# Nanobody variants against a plasmid stabilization protein

A phenylalanine on a β-strand stands out at this site on a plasmid stabilization protein from Actinomycetota. Its helical neighbours include both aliphatic and positively charged residues.

Target sequence: MPERITSYHVEFTSKARKQLKKFDRFDARIIVTWIQKNLEGCEDPRALGKGLTSNRSGEWRYRVGSYRILAYIHDQKVTIEVFAIGHRKDIYDA

Starting nanobody (VHH) sequence: EVQLVESGGGLVQPGRSLTLSCAASGFVLKISTMGWYRQAPGKQRELVAAIYQRSTNYADSVKGRFTISRDNAKNSIYLQMNSLRPEDTALYYCALDFVGTVSLPVGDVDYWGQGTQVTVSS

Computed backbone of the complex, before any changes:
Amino acid sequence: MPERITSYHVEFTSKARKQLKKFDRFDARIIVTWIQKNLEGCEDPRALGKGLTSNRSGEWRYRVGSYRILAYIHDQKVTIEVFAIGHRKDIYDA
Amino acid sequence: EVQLVESGGGLVQPGRSLTLSCAASGFVLKISTMGWYRQAPGKQRELVAAIYQRSTNYADSVKGRFTISRDNAKNSIYLQMNSLRPEDTALYYCALDFVGTVSLPVGDVDYWGQGTQVTVSS
């Protein structure tokens, strides 16, 4: 059987890009650097973070310091689609 | 940290061509928008060309004459400048926006290069 190495690539929705541009420049760099190191080109996008609703929605959450990255994982497209980025204090864990 | 190093500027006669290069050091730039700005003496810095993944954006004054390209393996972008005119004389800057749009607004640029001078004169 041919051995395949699956490498995911990251895309950002317009909303996620706008959110990232509103952050402090240093924080935005930390978030982007983390995404490039841990998600871009990764083989298992679910190795970090956790599913939002029992993994049935395909929505995934990653943590970078005090920020959260929300994404859809599209296995057929081999794509991690970041749809929201928010500071932890703007998202309550009640 | 990302550092941007431009090269390829010089003095050329009108109608000639130049290729500018910008090499980025540091992190993978695949998900970033990169581009070229220029600033002539006494003028404001203006966008020349930008590239995001496969999408490009050009200033009207350079469309059809300039071509931006990207080599992700080398973390580099290039600007092929054909049919150069005296009004293209400027200091050309490489610009990087970590995650932006192909419009590459000047206020969204995260890193600038030092610039490379292009002078078009007889």

All structures and binding outcomes here are computed rather than measured. Numbering runs sequentially along each chain, with no antibody scheme. Each variant makes one swap in the parent, the best design so far, within the binder's recognition loops (CDRs).

## p.Val99Tyr

What happens when CDR3 valine 99 becomes tyrosine?

Result: p.Val99Tyr is predicted to be neutral, and the parent stays. Valine rests against target Phe12, Arg17, Leu20 and Val32. Tyrosine trades the first two for Lys21 and Ala28, while binder Phe98 loses target Val32. Gains and losses may cancel.

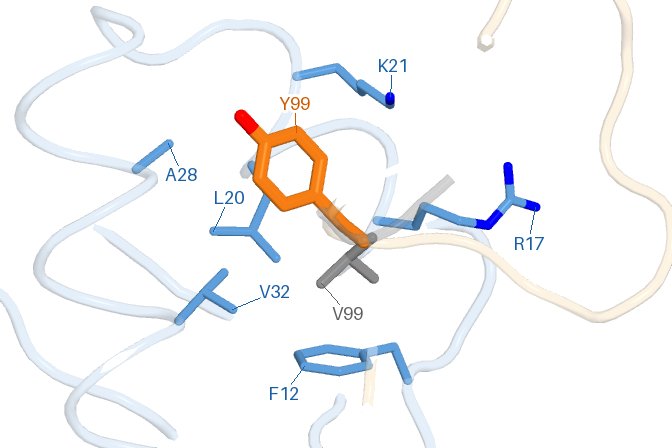
Close-up of p.Val99Tyr, old side chain gray and new orange, with target Phe12, Arg17, Leu20, Lys21, Ala28 and Val32 in blue. Throughout, dashed lines are the polar contacts of just the one model drawn; only those that persist from model to model count as bonds in the text.

## p.Val28Thr

Does a hydroxyl at CDR1 position 28 matter?

Result: p.Val28Thr ranks about level and is not kept. Both residues hydrogen-bond to target Gln36 through their backbone, which probably makes the side chain unimportant. New contacts elsewhere, with target His9 and Arg17, bring no evident benefit.

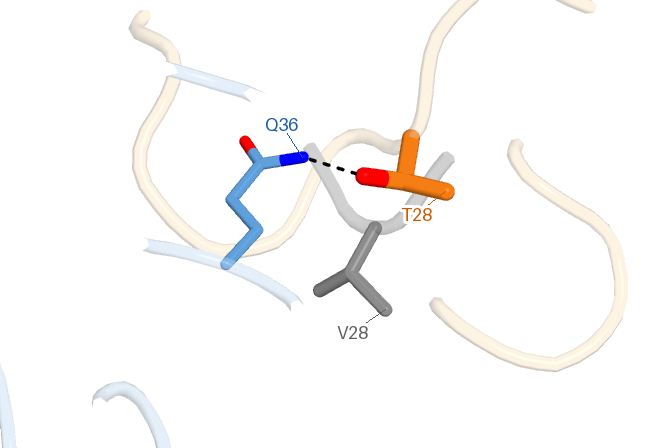
The p.Val28Thr swap beside target Gln36.

## p.Asp108Leu

How does leucine compare with aspartate at CDR3 position 108?

Result: p.Asp108Leu is predicted to be tolerated, leaving the parent unchanged. Leucine retains the packing and backbone hydrogen bond with target Lys21, suggesting that the charge is dispensable. Elsewhere, binder Gln53 gains hydrogen bonds to target His9 and Glu40, while binder Val28 and Val99 lose target Gln36 and Val32, respectively.

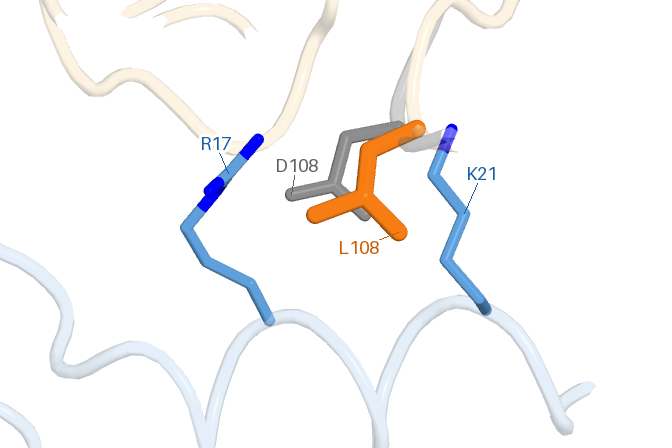
The p.Asp108Leu swap near target Arg17 and Lys21, with the old binder overlaid on the new pose.

## p.Asp97Glu

What does lengthening the acid at CDR3 position 97 do?

Result: Predicted affinity is higher with p.Asp97Glu, which becomes the parent. Aspartate forms a salt bridge with target Lys21. Glutamate keeps it, packs against that lysine and also bridges to Arg17, plausibly because its extra methylene extends the charge's reach.

The surroundings shift too. Binder Gln53 gains hydrogen bonds to target His9 and Glu40, while those from binder Val28 to target Gln36 and from binder Tyr111 to target Arg29 disappear.

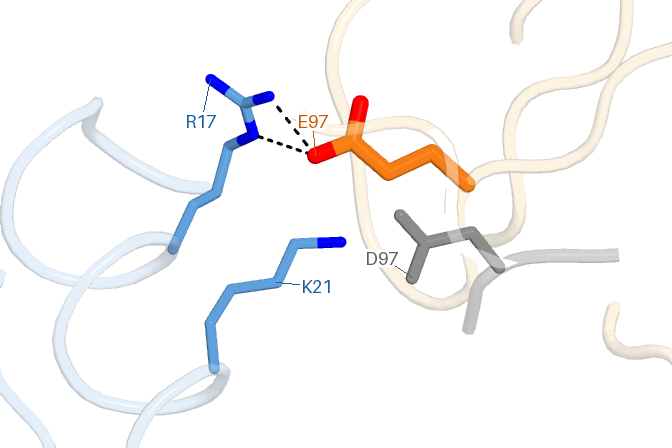
The p.Asp97Glu swap with target Arg17 and Lys21.

## p.Gly100Trp

What follows when CDR3 glycine 100 becomes tryptophan?

Result: p.Gly100Trp ranks lower and is dropped. Glycine only grazes target Phe12 and Arg17, and the variant cannot be placed reliably. The loop may need glycine's small size or flexibility.

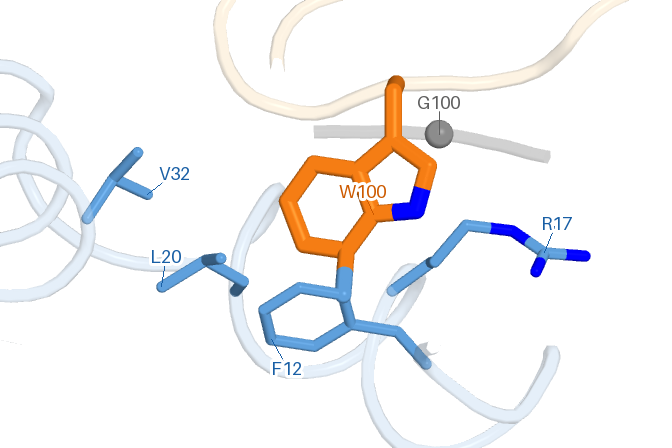
The p.Gly100Trp swap near target Phe12, Arg17, Leu20 and Val32.

## p.Val99Ile

How does isoleucine, one carbon larger than valine, fare at position 99?

Result: p.Val99Ile is predicted to be deleterious, so valine stays. In this parent, valine touches target Phe12, Leu20 and Val32, whereas the variant's pose is uncertain. Size alone is a doubtful explanation, since the larger tyrosine is tolerated in the starting design.

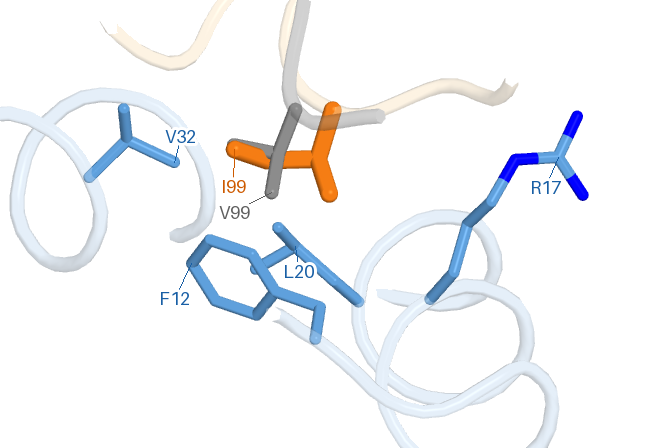
The p.Val99Ile swap among target Phe12, Arg17, Leu20 and Val32.

## p.Tyr52Arg

What does arginine do in place of CDR2 tyrosine 52?

Result: With p.Tyr52Arg, predicted affinity is lower, and the parent stands. Tyrosine hydrogen-bonds to the backbone of target Val10, whereas arginine merely brushes Val10, Glu11 and Phe12. Losing that link to the strand may account for the decline.

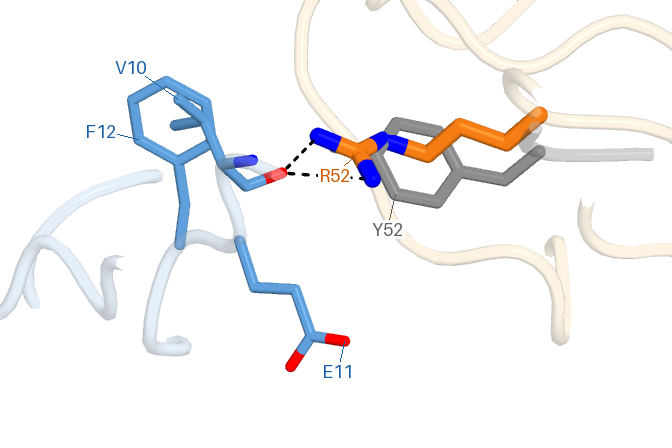
The p.Tyr52Arg swap alongside target Val10, Glu11 and Phe12.

## p.Asp110Gly

Does removing the acid at CDR3 position 110 change anything?

Result: p.Asp110Gly ranks about the same and is not adopted. Aspartate's salt bridge to target Lys21 goes, and glycine makes no lasting contact. Binder Asp108 now bridges to that lysine, perhaps compensating, although binder Glu97 loses its bridge to target Arg17.

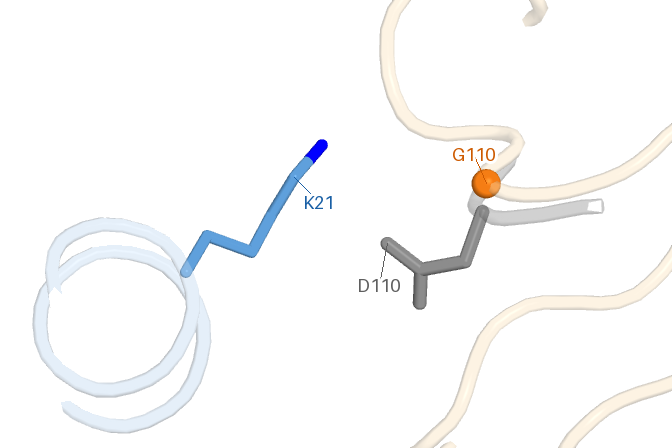
The p.Asp110Gly swap with target Lys21.

## p.Tyr111Arg

How does the design respond to arginine at CDR3 position 111?

Result: p.Tyr111Arg is predicted to be damaging and is set aside. Tyrosine lies against target Arg25, and no dependable pose emerges for the variant. Repulsion between the arginines is a plausible but unconfirmed cause.

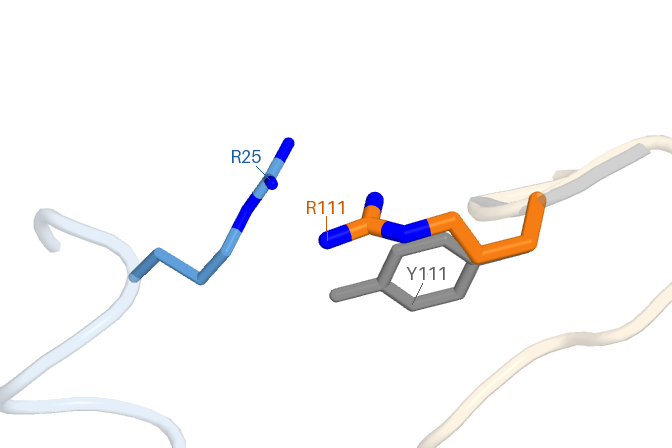
The p.Tyr111Arg swap near target Arg25, with the variant overlaid on the earlier design's pose.

## p.Val99Leu

What about leucine, which branches farther from the backbone, at position 99?

Result: p.Val99Leu ranks lower, and valine remains. The parent's packing against target Phe12, Leu20 and Val32 gives way to an uncertain pose, so contacts cannot settle the reason. Hydrophobicity alone appears insufficient here.

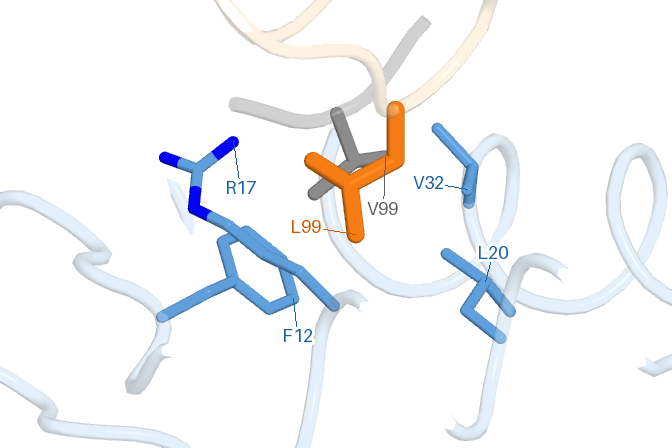
The p.Val99Leu swap amid target Phe12, Arg17, Leu20 and Val32.

## p.Ile31Phe

What does an aromatic ring do at CDR1 position 31?

Result: p.Ile31Phe is predicted to be beneficial and is carried forward. Isoleucine contacts target Phe12, Val32, Ile35, Gln36 and Glu40. Phenylalanine keeps these and reaches Val10, probably filling the largely nonpolar space between strand and helix more completely.

Binder Lys30 also gains a salt bridge to target Glu40, and binder Phe98 reaches target Ala28. The gains apparently outweigh the loss of hydrogen bonds from binder Tyr52, Gln53 and the position 31 backbone, and of binder Leu29's contact with target Gln36.

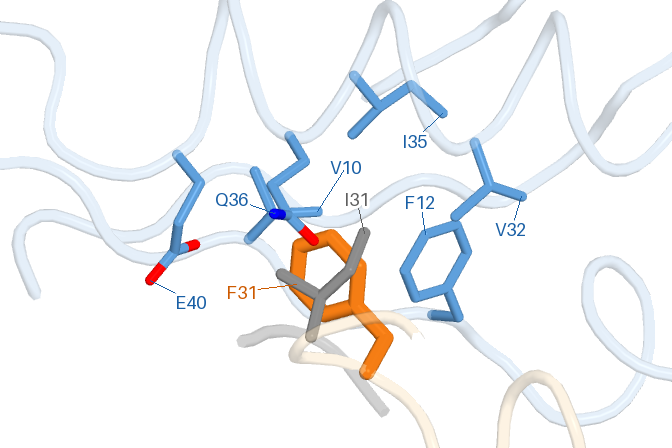
The p.Ile31Phe swap with target Val10, Phe12, Val32, Ile35, Gln36 and Glu40.

## p.Phe31Gly

What happens with glycine at that position?

Result: Predicted affinity is far lower for p.Phe31Gly, so phenylalanine stays. Glycine has no side chain to replace the ring's packing across the target's strand and helix, and the binder has no reliable placement. This suggests that the ring is an anchor.

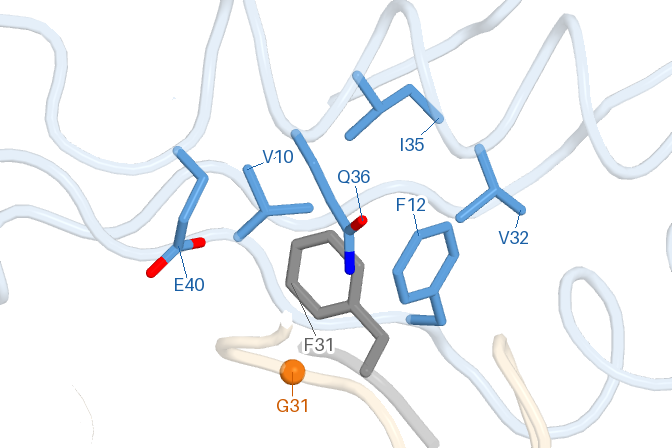
The p.Phe31Gly swap facing target Val10, Phe12, Val32, Ile35, Gln36 and Glu40.

## p.Thr101Trp

How does tryptophan compare with threonine at CDR3 position 101?

Result: p.Thr101Trp ranks lower and is discarded. Threonine hardly reaches target Arg17, while tryptophan packs against it. The contacts do not explain the decline.

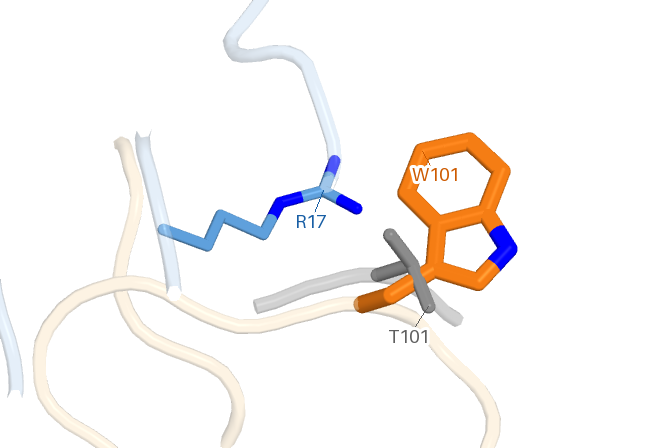
The p.Thr101Trp swap beside target Arg17.

## p.Lys30Ile

What comes of replacing CDR1 lysine 30 with isoleucine?

Result: p.Lys30Ile ranks higher, giving a new parent. Lysine's salt bridge to target Glu40 is lost, but isoleucine still touches Glu40, keeps the backbone hydrogen bond to Gln36 and adds packing there. A compact hydrophobic contact may be worth more than a flexible charge pair that competes with water.

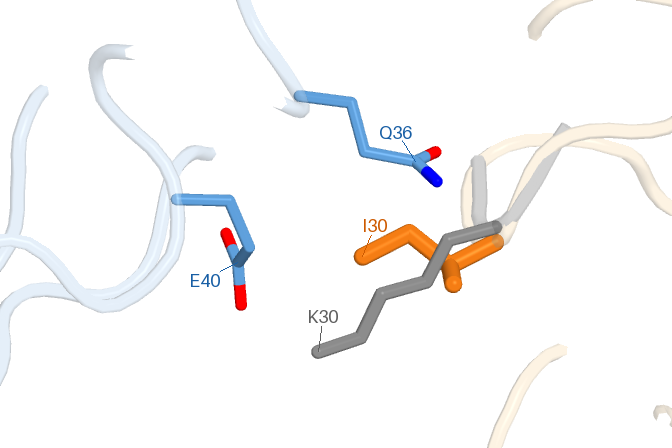
The p.Lys30Ile swap with target Gln36 and Glu40.

## p.Val99Trp

How does tryptophan fare at position 99?

Result: p.Val99Trp is predicted to be deleterious and is not retained. Tryptophan gains target Lys21 and Ala28 but gives up Phe12. Binder Phe98 shifts from target Ala28 and Val32 to Arg25, and binder Asp108 loses its backbone hydrogen bond to target Lys21. Because the tolerated tyrosine also forfeits Phe12, this wider disturbance may be the cause, though the parents differ.

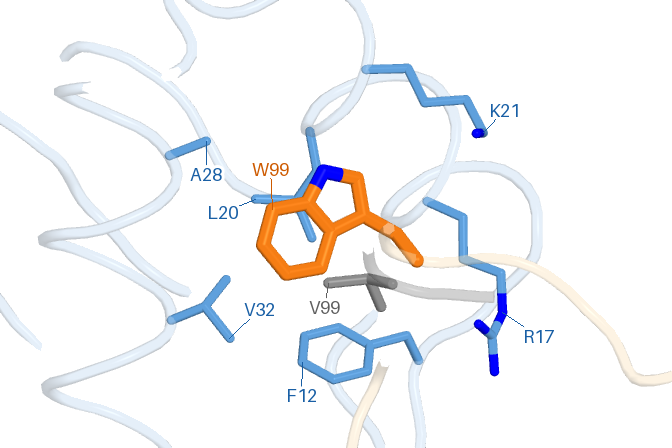
The p.Val99Trp swap among target Phe12, Arg17, Leu20, Lys21, Ala28 and Val32.

## p.Leu29Tyr

What changes when CDR1 leucine 29 becomes tyrosine?

Result: p.Leu29Tyr is predicted to be advantageous and is kept. Tyrosine preserves leucine's contacts with target Val32 and Gln36, adds packing against Thr33, and hydrogen-bonds to both Thr33 and the backbone of target Arg29. A ring tipped with a hydroxyl seems to suit this partly polar helix face.

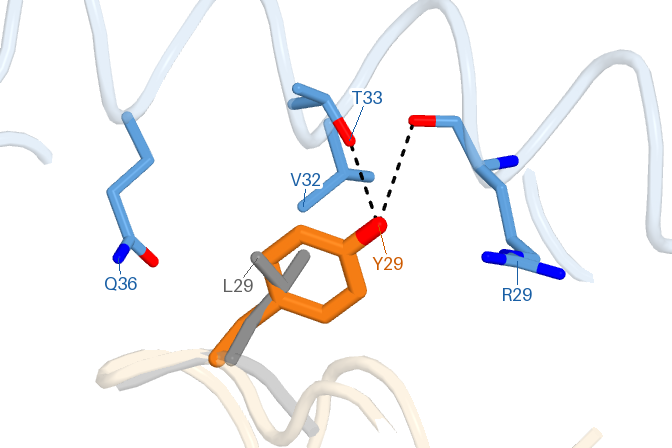
The p.Leu29Tyr swap along target Arg29, Val32, Thr33 and Gln36.

## p.Phe31Met

How does methionine compare with phenylalanine at position 31?

Result: p.Phe31Met ranks far lower, and the parent stands. Of the ring's target partners, methionine retains only Phe12. Binder Tyr29 also loses its hydrogen bond to target Thr33, and binder Asp108 and Asp110 lose polar links to target Lys21. The rigid ring probably helps seat both loops.

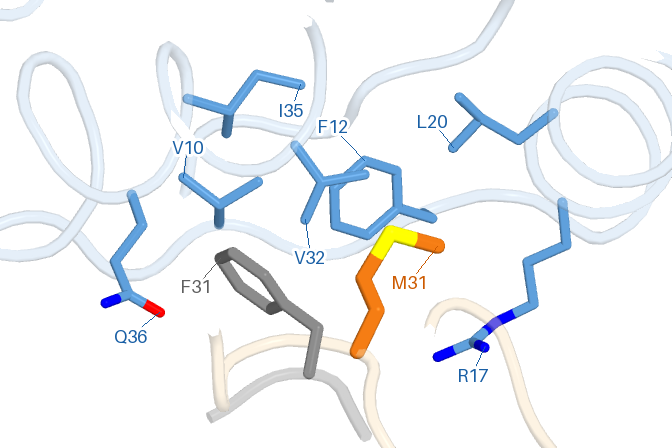
The p.Phe31Met swap with target Val10, Phe12, Arg17, Leu20, Val32, Ile35 and Gln36.

## p.Leu29Tyr, p.Lys30Ile, p.Ile31Phe and p.Asp97Glu together

The best design overall carries these four swaps. It ranks far higher than the start, and its interface is modelled with confidence.

Final sequence: EVQLVESGGGLVQPGRSLTLSCAASGFVYIFSTMGWYRQAPGKQRELVAAIYQRSTNYADSVKGRFTISRDNAKNSIYLQMNSLRPEDTALYYCALEFVGTVSLPVGDVDYWGQGTQVTVSS

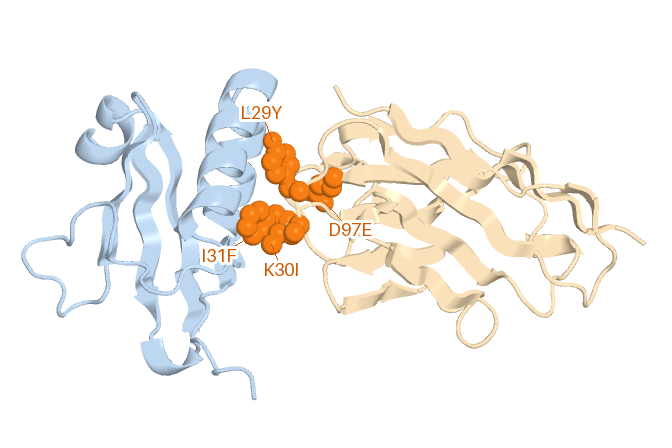
The whole final complex, with the target pale blue, the binder pale orange and side chains that differ from the start as orange spheres.

In binder CDR1, the predictions favor phenylalanine at 31, spanning target Val10, Phe12 and the adjacent helix. Beside it, they favor isoleucine at 30 against target Gln36 and Glu40, and tyrosine at 29 for combined packing and hydrogen bonding.

In CDR3, they favor valine at 99 against the target's hydrophobic patch and glutamate at 97 beside target Lys21. Binder Asp108, Asp110 and Tyr111 cover target Lys21 and Arg25, although each aspartate tolerates the one swap tried. Binder Phe98 adds helix packing but is untested.

The predictions most strongly disfavor glycine or methionine at binder position 31. They also argue against isoleucine or leucine at 99, tryptophan at 99, 100 or 101, and arginine in place of the tyrosines at 52 and 111.